Client: The target is bacterial holo-[acyl-carrier-protein] synthase. How does the starting minibinder, 64 residues long, sit on it?

Target: MILGIGTDILEIKRIKKVFNSEKKLSRIFTEKEIFKSKGKIESLAGYFSSKESFSKALGTGIGEISFKDIEIKNTSLGKPYIKSEKLDKKIKEVFETKNNKVHLSITHSKEYVVTMVIIEGEYK

Starting design: EPKLEIKENDTIEEVAKKIRKYYDYYFGPGKPITPYAYLQFAYIENEKIDDLAYKAYQKLLKEQ

Consultant: The structures and binding outcomes here are all computed predictions, not measurements. The binder's second helix lies at the centre of the interface. Its P35 nestles among target F48, K51, E52, I62 and F67, while Y38 and L39 cover neighbouring, largely hydrophobic surface. The preceding loop hydrogen-bonds to target E52 and I62. From the third helix, D50 and D51 form salt bridges with target R27, Y57 rests on target F67, and L61 meets target I62.

Client: What happens with Y36->Q, Y43->E, D50->N and L61->I together?

Consultant: This design is a better predicted binder and becomes the current lead. In a binder loop, Y43 only grazes the target, whereas E43 forms a salt bridge with target R14 and lies against K17 and V18. Q36 keeps the backbone hydrogen bond to target E52, N50 swaps the salt bridge with target R27 for a hydrogen bond, and I61 stays on target I62. Target K24 loses its bonds to the binder backbone but pairs with binder E47. No single change can take the credit.

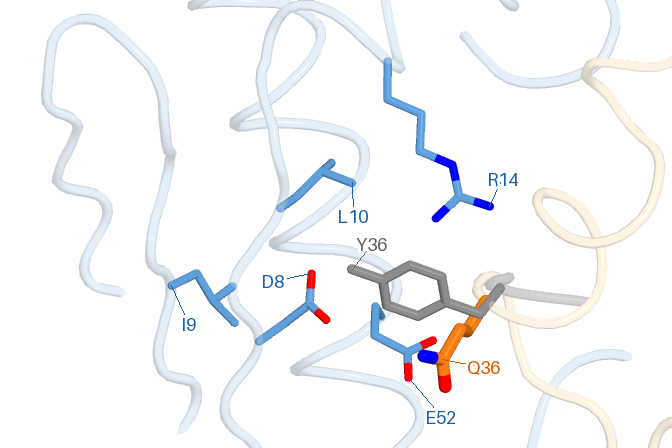
Y36->Q beside target D8, I9, L10, R14 and E52, with the old side chain gray, the new one orange and target residues blue. Only one of the repeated predictions is pictured each time, with dashes for its possible hydrogen bonds; some don't hold up in repeat predictions, and the text doesn't count them.

Client: On that lead, what about E47->V?

Consultant: It is predicted to impair binding greatly. E47, on the third helix, pairs with target K24, while valine makes no lasting contact. An acid probably suits this spot because it complements the lysine's charge.

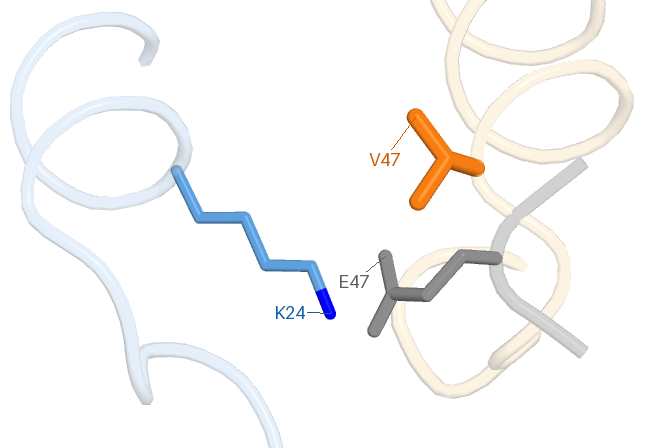
E47->V with target K24.

Client: And Y57->E with Q64->H?

Consultant: The pair is computed to be strongly unfavorable. Y57 leans on target F67 and the terminal Q64 hydrogen-bonds to the backbone of target I62, but neither replacement holds a steady contact. Binder T34 also loses its bond to target E52. Glutamate seems a poor partner for a phenyl ring, though either change could be responsible.

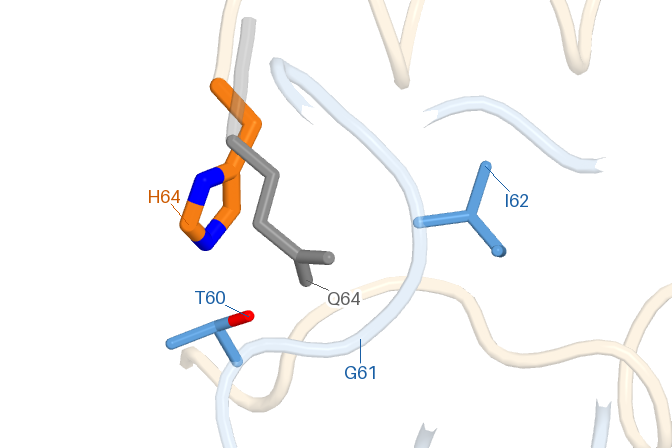
Q64->H near target T60, G61 and I62.

Client: How does P35->K fare?

Consultant: It is a far poorer predicted binder. In the current lead, proline fits against target F48, K51, E52, S55, I62 and F67. With lysine, the binder cannot be placed reliably, so its contacts are unknown. A long, positive side chain plausibly fits badly among hydrophobic residues and beside another lysine.

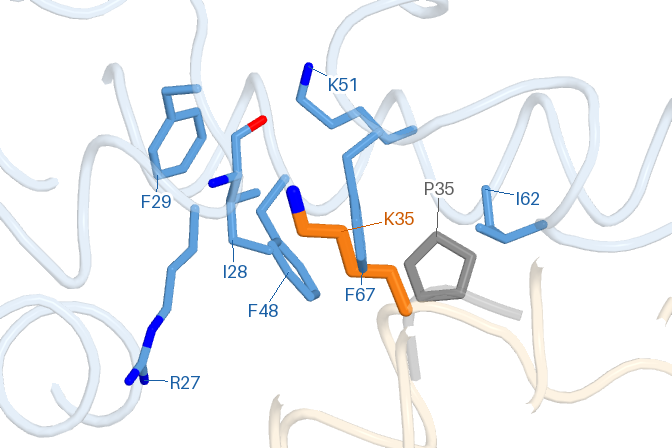
P35->K laid onto the earlier design's pose, with target F48, K51, I62 and F67.

Client: What does E43->A do?

Consultant: Predicted binding is about unchanged, and the current lead keeps E43. Alanine gives up the salt bridge to target R14 and only brushes K17 and V18. That bridge therefore appears dispensable, unlike the one from binder E47: similar-looking charge pairs need not matter equally.

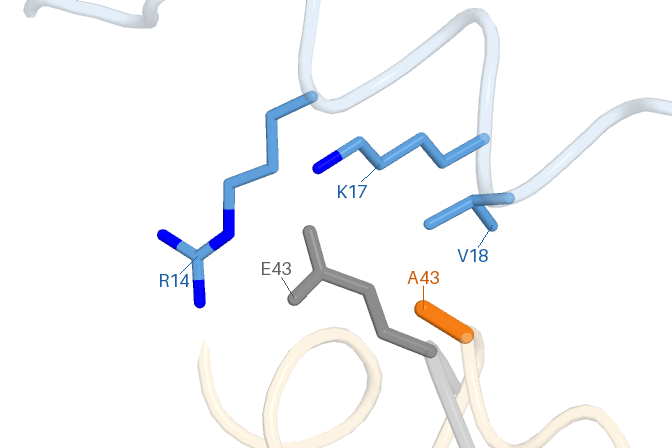
E43->A with target R14, K17 and V18.

Client: What about I33->V plus P35->V?

Consultant: Together they are predicted to impair binding. V35 keeps most of proline's neighbours and adds a backbone hydrogen bond to target E52. However, the preceding loop loosens: V33 lacks the backbone bond to target I62, P32 leaves target T60, and T34 loses its bond to target E52. Proline's rigidity may help position this loop, but the two changes are not separated.

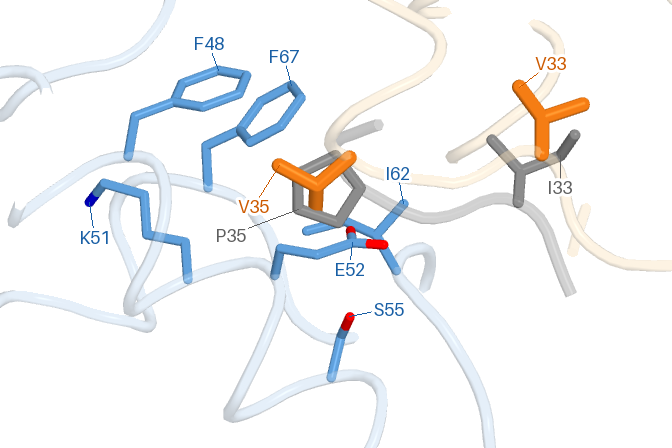
P35->V and I33->V among target F48, K51, E52, S55, I62 and F67.

Client: And Q64->Y alone?

Consultant: That is computed to be highly unfavorable. The hydrogen bond to the backbone of target I62 disappears, and tyrosine finds no stable partner. With this change isolated, glutamine's flexible amide looks important even at the very end of the chain.

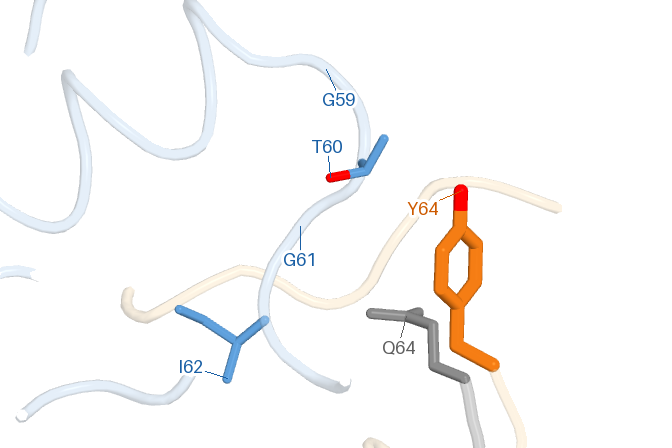
Q64->Y beside target G59, T60, G61 and I62.

Client: What comes of A42->L?

Consultant: The design is a much poorer predicted binder. A42 sits in the loop after the second helix, against target V18, and the leucine version has no dependable docked arrangement. Perhaps there is room for a methyl group but little more.

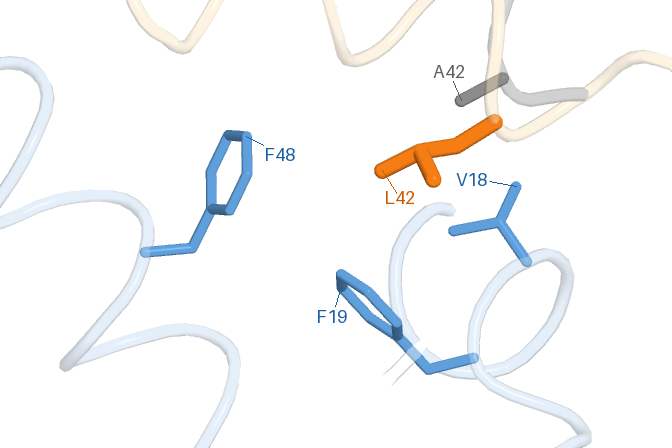
A42->L with target V18, F19 and F48.

Client: How about L39->F?

Consultant: It is predicted to impair binding severely. Leucine touches target R14 and F48 and makes a backbone hydrogen bond to R14. Phenylalanine also reaches target L10, I15 and V18, but lacks that bond. The contacts do not clearly explain so large a drop, though they show that touching more hydrophobic surface need not help.

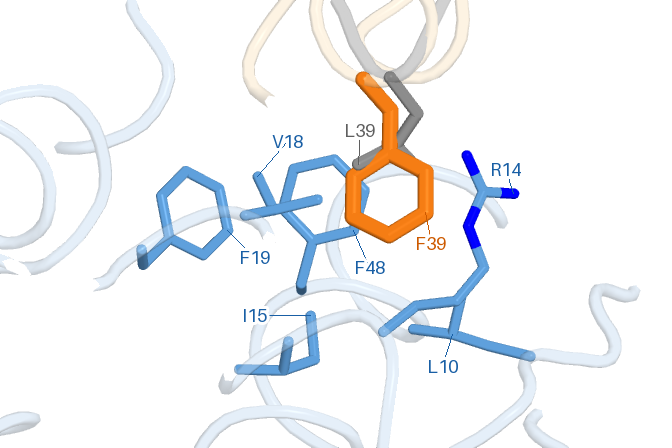
L39->F among target L10, R14, I15, V18, F19 and F48.

Client: And Y57->F?

Consultant: This change is computed to be favorable and joins the current lead. The ring, on the third helix, stays against target F67 and now also meets I62. Removing the hydroxyl probably suits these nonpolar neighbours while preserving the aromatic contact.

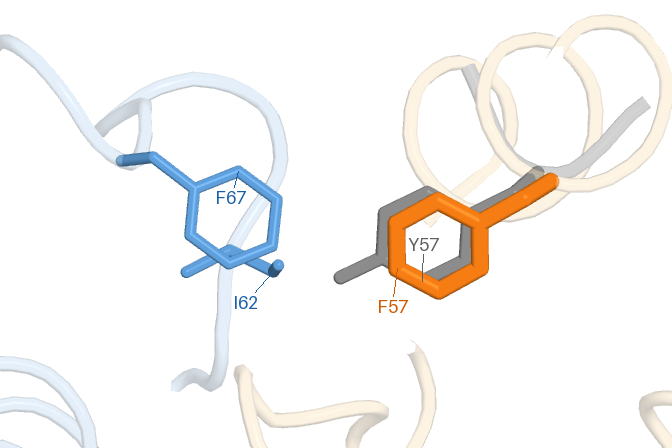
Y57->F with target I62 and F67.

Client: What happens with Y54->E and F57->Y?

Consultant: They give a far poorer predicted binder. Y54 lies against target R27; E54 forms a salt bridge with it instead, while binder Y38 and N50 lose their hydrogen bonds to that arginine. Y57 gives up target I62, undoing the previous gain. That reversal probably explains part of the loss, and the disturbed network around target R27 may add to it.

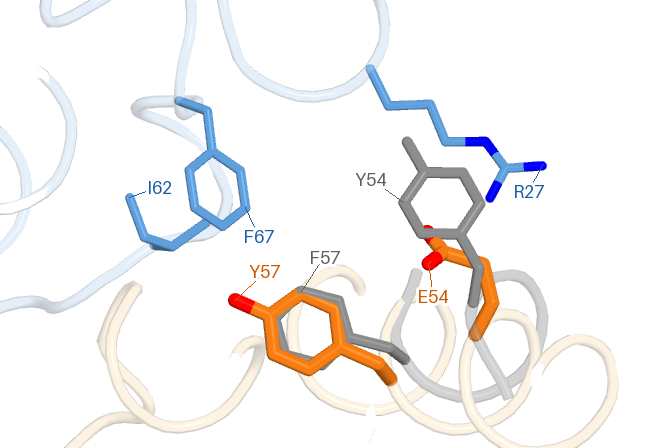
F57->Y and Y54->E with target R27, I62 and F67.

Client: What about Y38->I with I61->F?

Consultant: The combination is computed to be very unfavorable. In the current lead, Y38 spans target F19, R27, I28, F48 and F67 and hydrogen-bonds to R27, while I61 touches target I62. No trustworthy placement emerges for the variant. Isoleucine has neither tyrosine's reach nor its hydroxyl, a plausible cause, although the bulkier F61 may contribute.

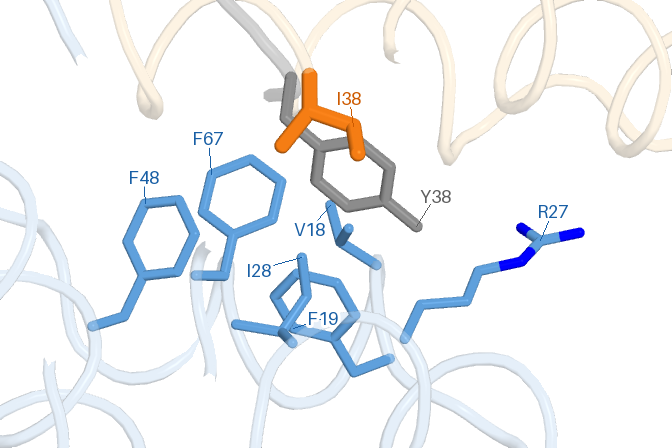
Y38->I among target V18, F19, R27, I28, F48 and F67.

Client: And D51->E with F57->Q?

Consultant: These are predicted to impair binding sharply. D51 bridges target K23 and R27, and F57 covers target I62 and F67; the variant's position is too uncertain to assign contacts. Glutamate keeps the charge but extends it farther, and glutamine puts a polar group where a ring meets hydrophobic surface. Either could matter.

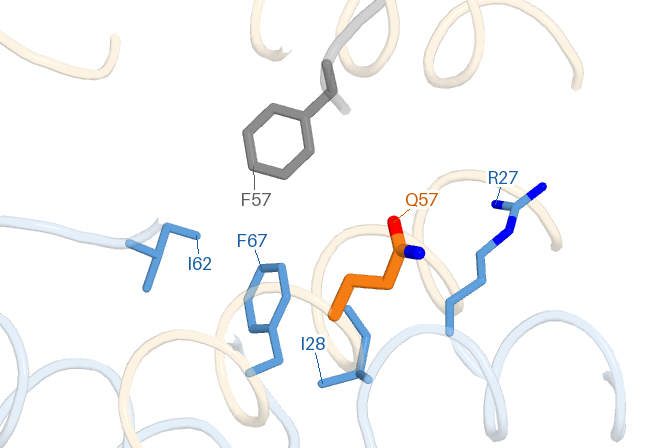
F57->Q laid onto the earlier design's pose, with target R27, I28, I62 and F67.

Client: How do P32->Q and N50->D fare?

Consultant: That design is a much poorer predicted binder. Q32 still touches target T60, and D50 turns the hydrogen bond with target R27 into a salt bridge. Elsewhere, binder E47 switches from target K24 to K23, Y38 leaves target F48, and E43 loses its bridge to target R14. The local contacts do not explain the result, but these wider shifts might.

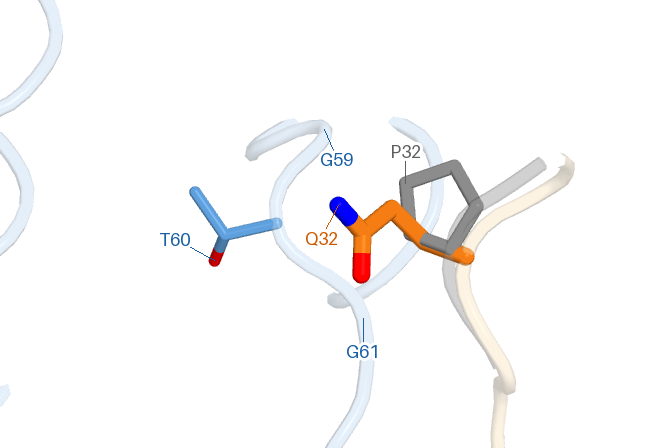
P32->Q near target G59, T60 and G61.

Client: What of A42->G, E43->D, I61->F and Q64->N?

Consultant: The set is computed to be strongly unfavorable. G42 scarcely reaches target V18, and D43 pairs with target K17 instead of R14. F61 adds target S66 to its contact with I62, while the shorter N64 touches target G61 without glutamine's hydrogen bond. Binder I33 and P35 also lose their hold on target I62. Poorer engagement of that target loop is a likely factor, though no change is isolated.

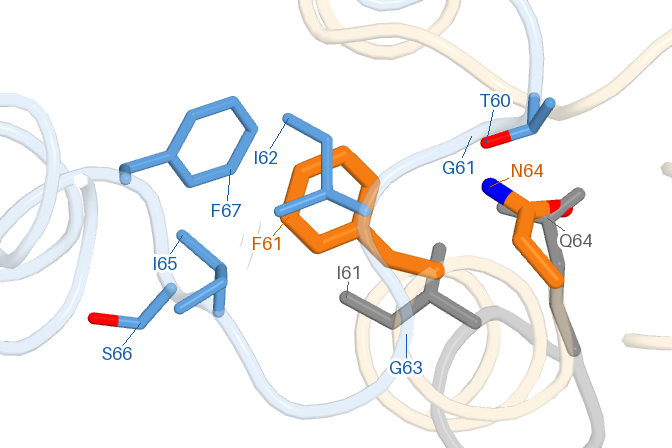
I61->F and Q64->N with target G61, I62, G63, S66 and F67.

Client: And Q36->D, L39->M, E47->Y and F57->E?

Consultant: They are predicted to impair binding heavily. In the current lead, Q36 bonds through its backbone to target E52, L39 meets target R14, V18 and F48, E47 pairs with target K24, and F57 covers target I62 and F67. The variant settles into no convincing arrangement. Losing the acid at 47 and the ring at 57 echoes earlier setbacks, and D36 might also repel target E52.

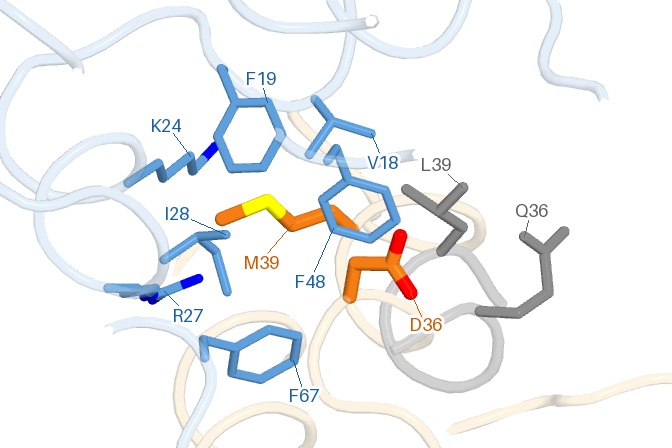
L39->M and Q36->D laid onto the earlier design's pose, with target V18, F19, K24, R27 and F48.

Client: What about Y38->E, A42->K, D51->A and Y54->R?

Consultant: This is a far poorer predicted binder. Y38, D51 and Y54 all engage target R27 in the current lead, and A42 sits against target V18. The new contacts cannot be read because the docking is unreliable. Removing two rings and adding positive charges near an already basic patch could both hurt.

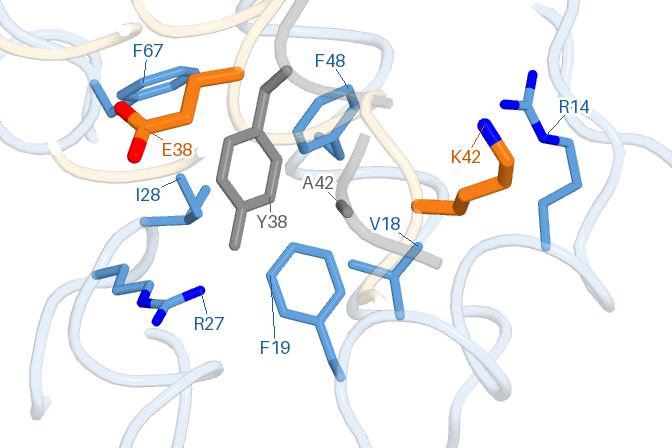
Y38->E and A42->K laid onto the earlier design's pose, with target R14, V18, F19, R27 and F48.

Client: And E1->M with T34->S?

Consultant: The pair is predicted to improve binding and becomes part of the current lead. Binder position 1 has no steady target contact before or after. S34 keeps threonine's hydrogen bond to target E52 but no longer touches S55. The smaller side chain may ease the loop's fit, though the contacts do not explain the gain or show which change supplies it.

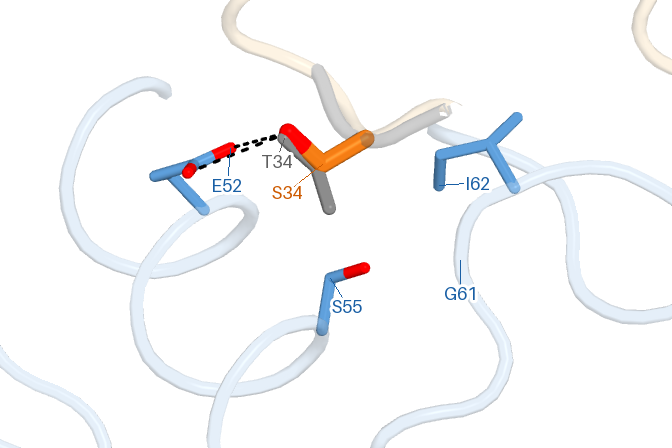
T34->S with target E52, S55, G61 and I62.

Client: Which design comes out best overall?

Consultant: That one, a far better predicted binder than the start, with a confidently modelled interface. It carries E1->M, T34->S, Y36->Q, Y43->E, D50->N, Y57->F and L61->I.

Final design: MPKLEIKENDTIEEVAKKIRKYYDYYFGPGKPISPQAYLQFAEIENEKINDLAYKAFQKLIKEQ

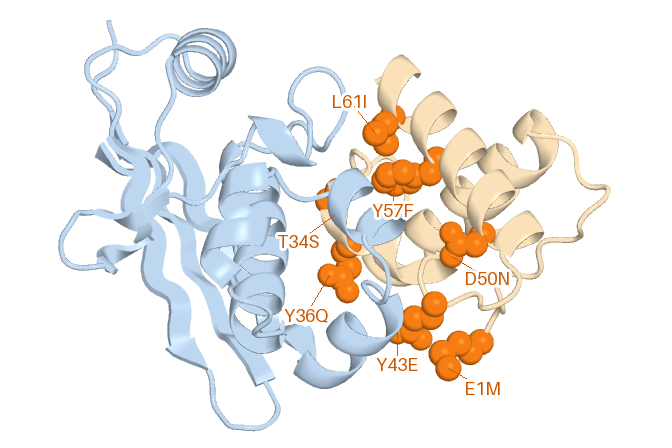
The whole final complex, with the target pale blue, the binder pale orange and side chains that differ from the start as orange spheres.

Client: So what does this target want from a binder?

Consultant: The predictions favor a closely fitted hydrophobic centre: proline at 35 and tyrosine at 38 against target F48 and F67, flanked by leucine at 39 and a small alanine at 42. At 57, phenylalanine is preferred to tyrosine beside target F67.

Around that centre, they favor an acid at 47 for target K24, and keeping Y38, N50, D51 and Y54 together around target R27, although the evidence for that group comes from combined changes. Target I62 is best held by the backbone of binder I33 and by glutamine at 64, while a small hydroxyl side chain at 34 serves target E52. Binder position 43 is more forgiving, since alanine does about as well as glutamate.

They argue against extra bulk at 39 or 42, lysine at 35, rings at 64, and probably charged or amide side chains at 57. An added contact or salt bridge is no assurance of better predicted binding, especially when existing hydrogen bonds are lost along with it.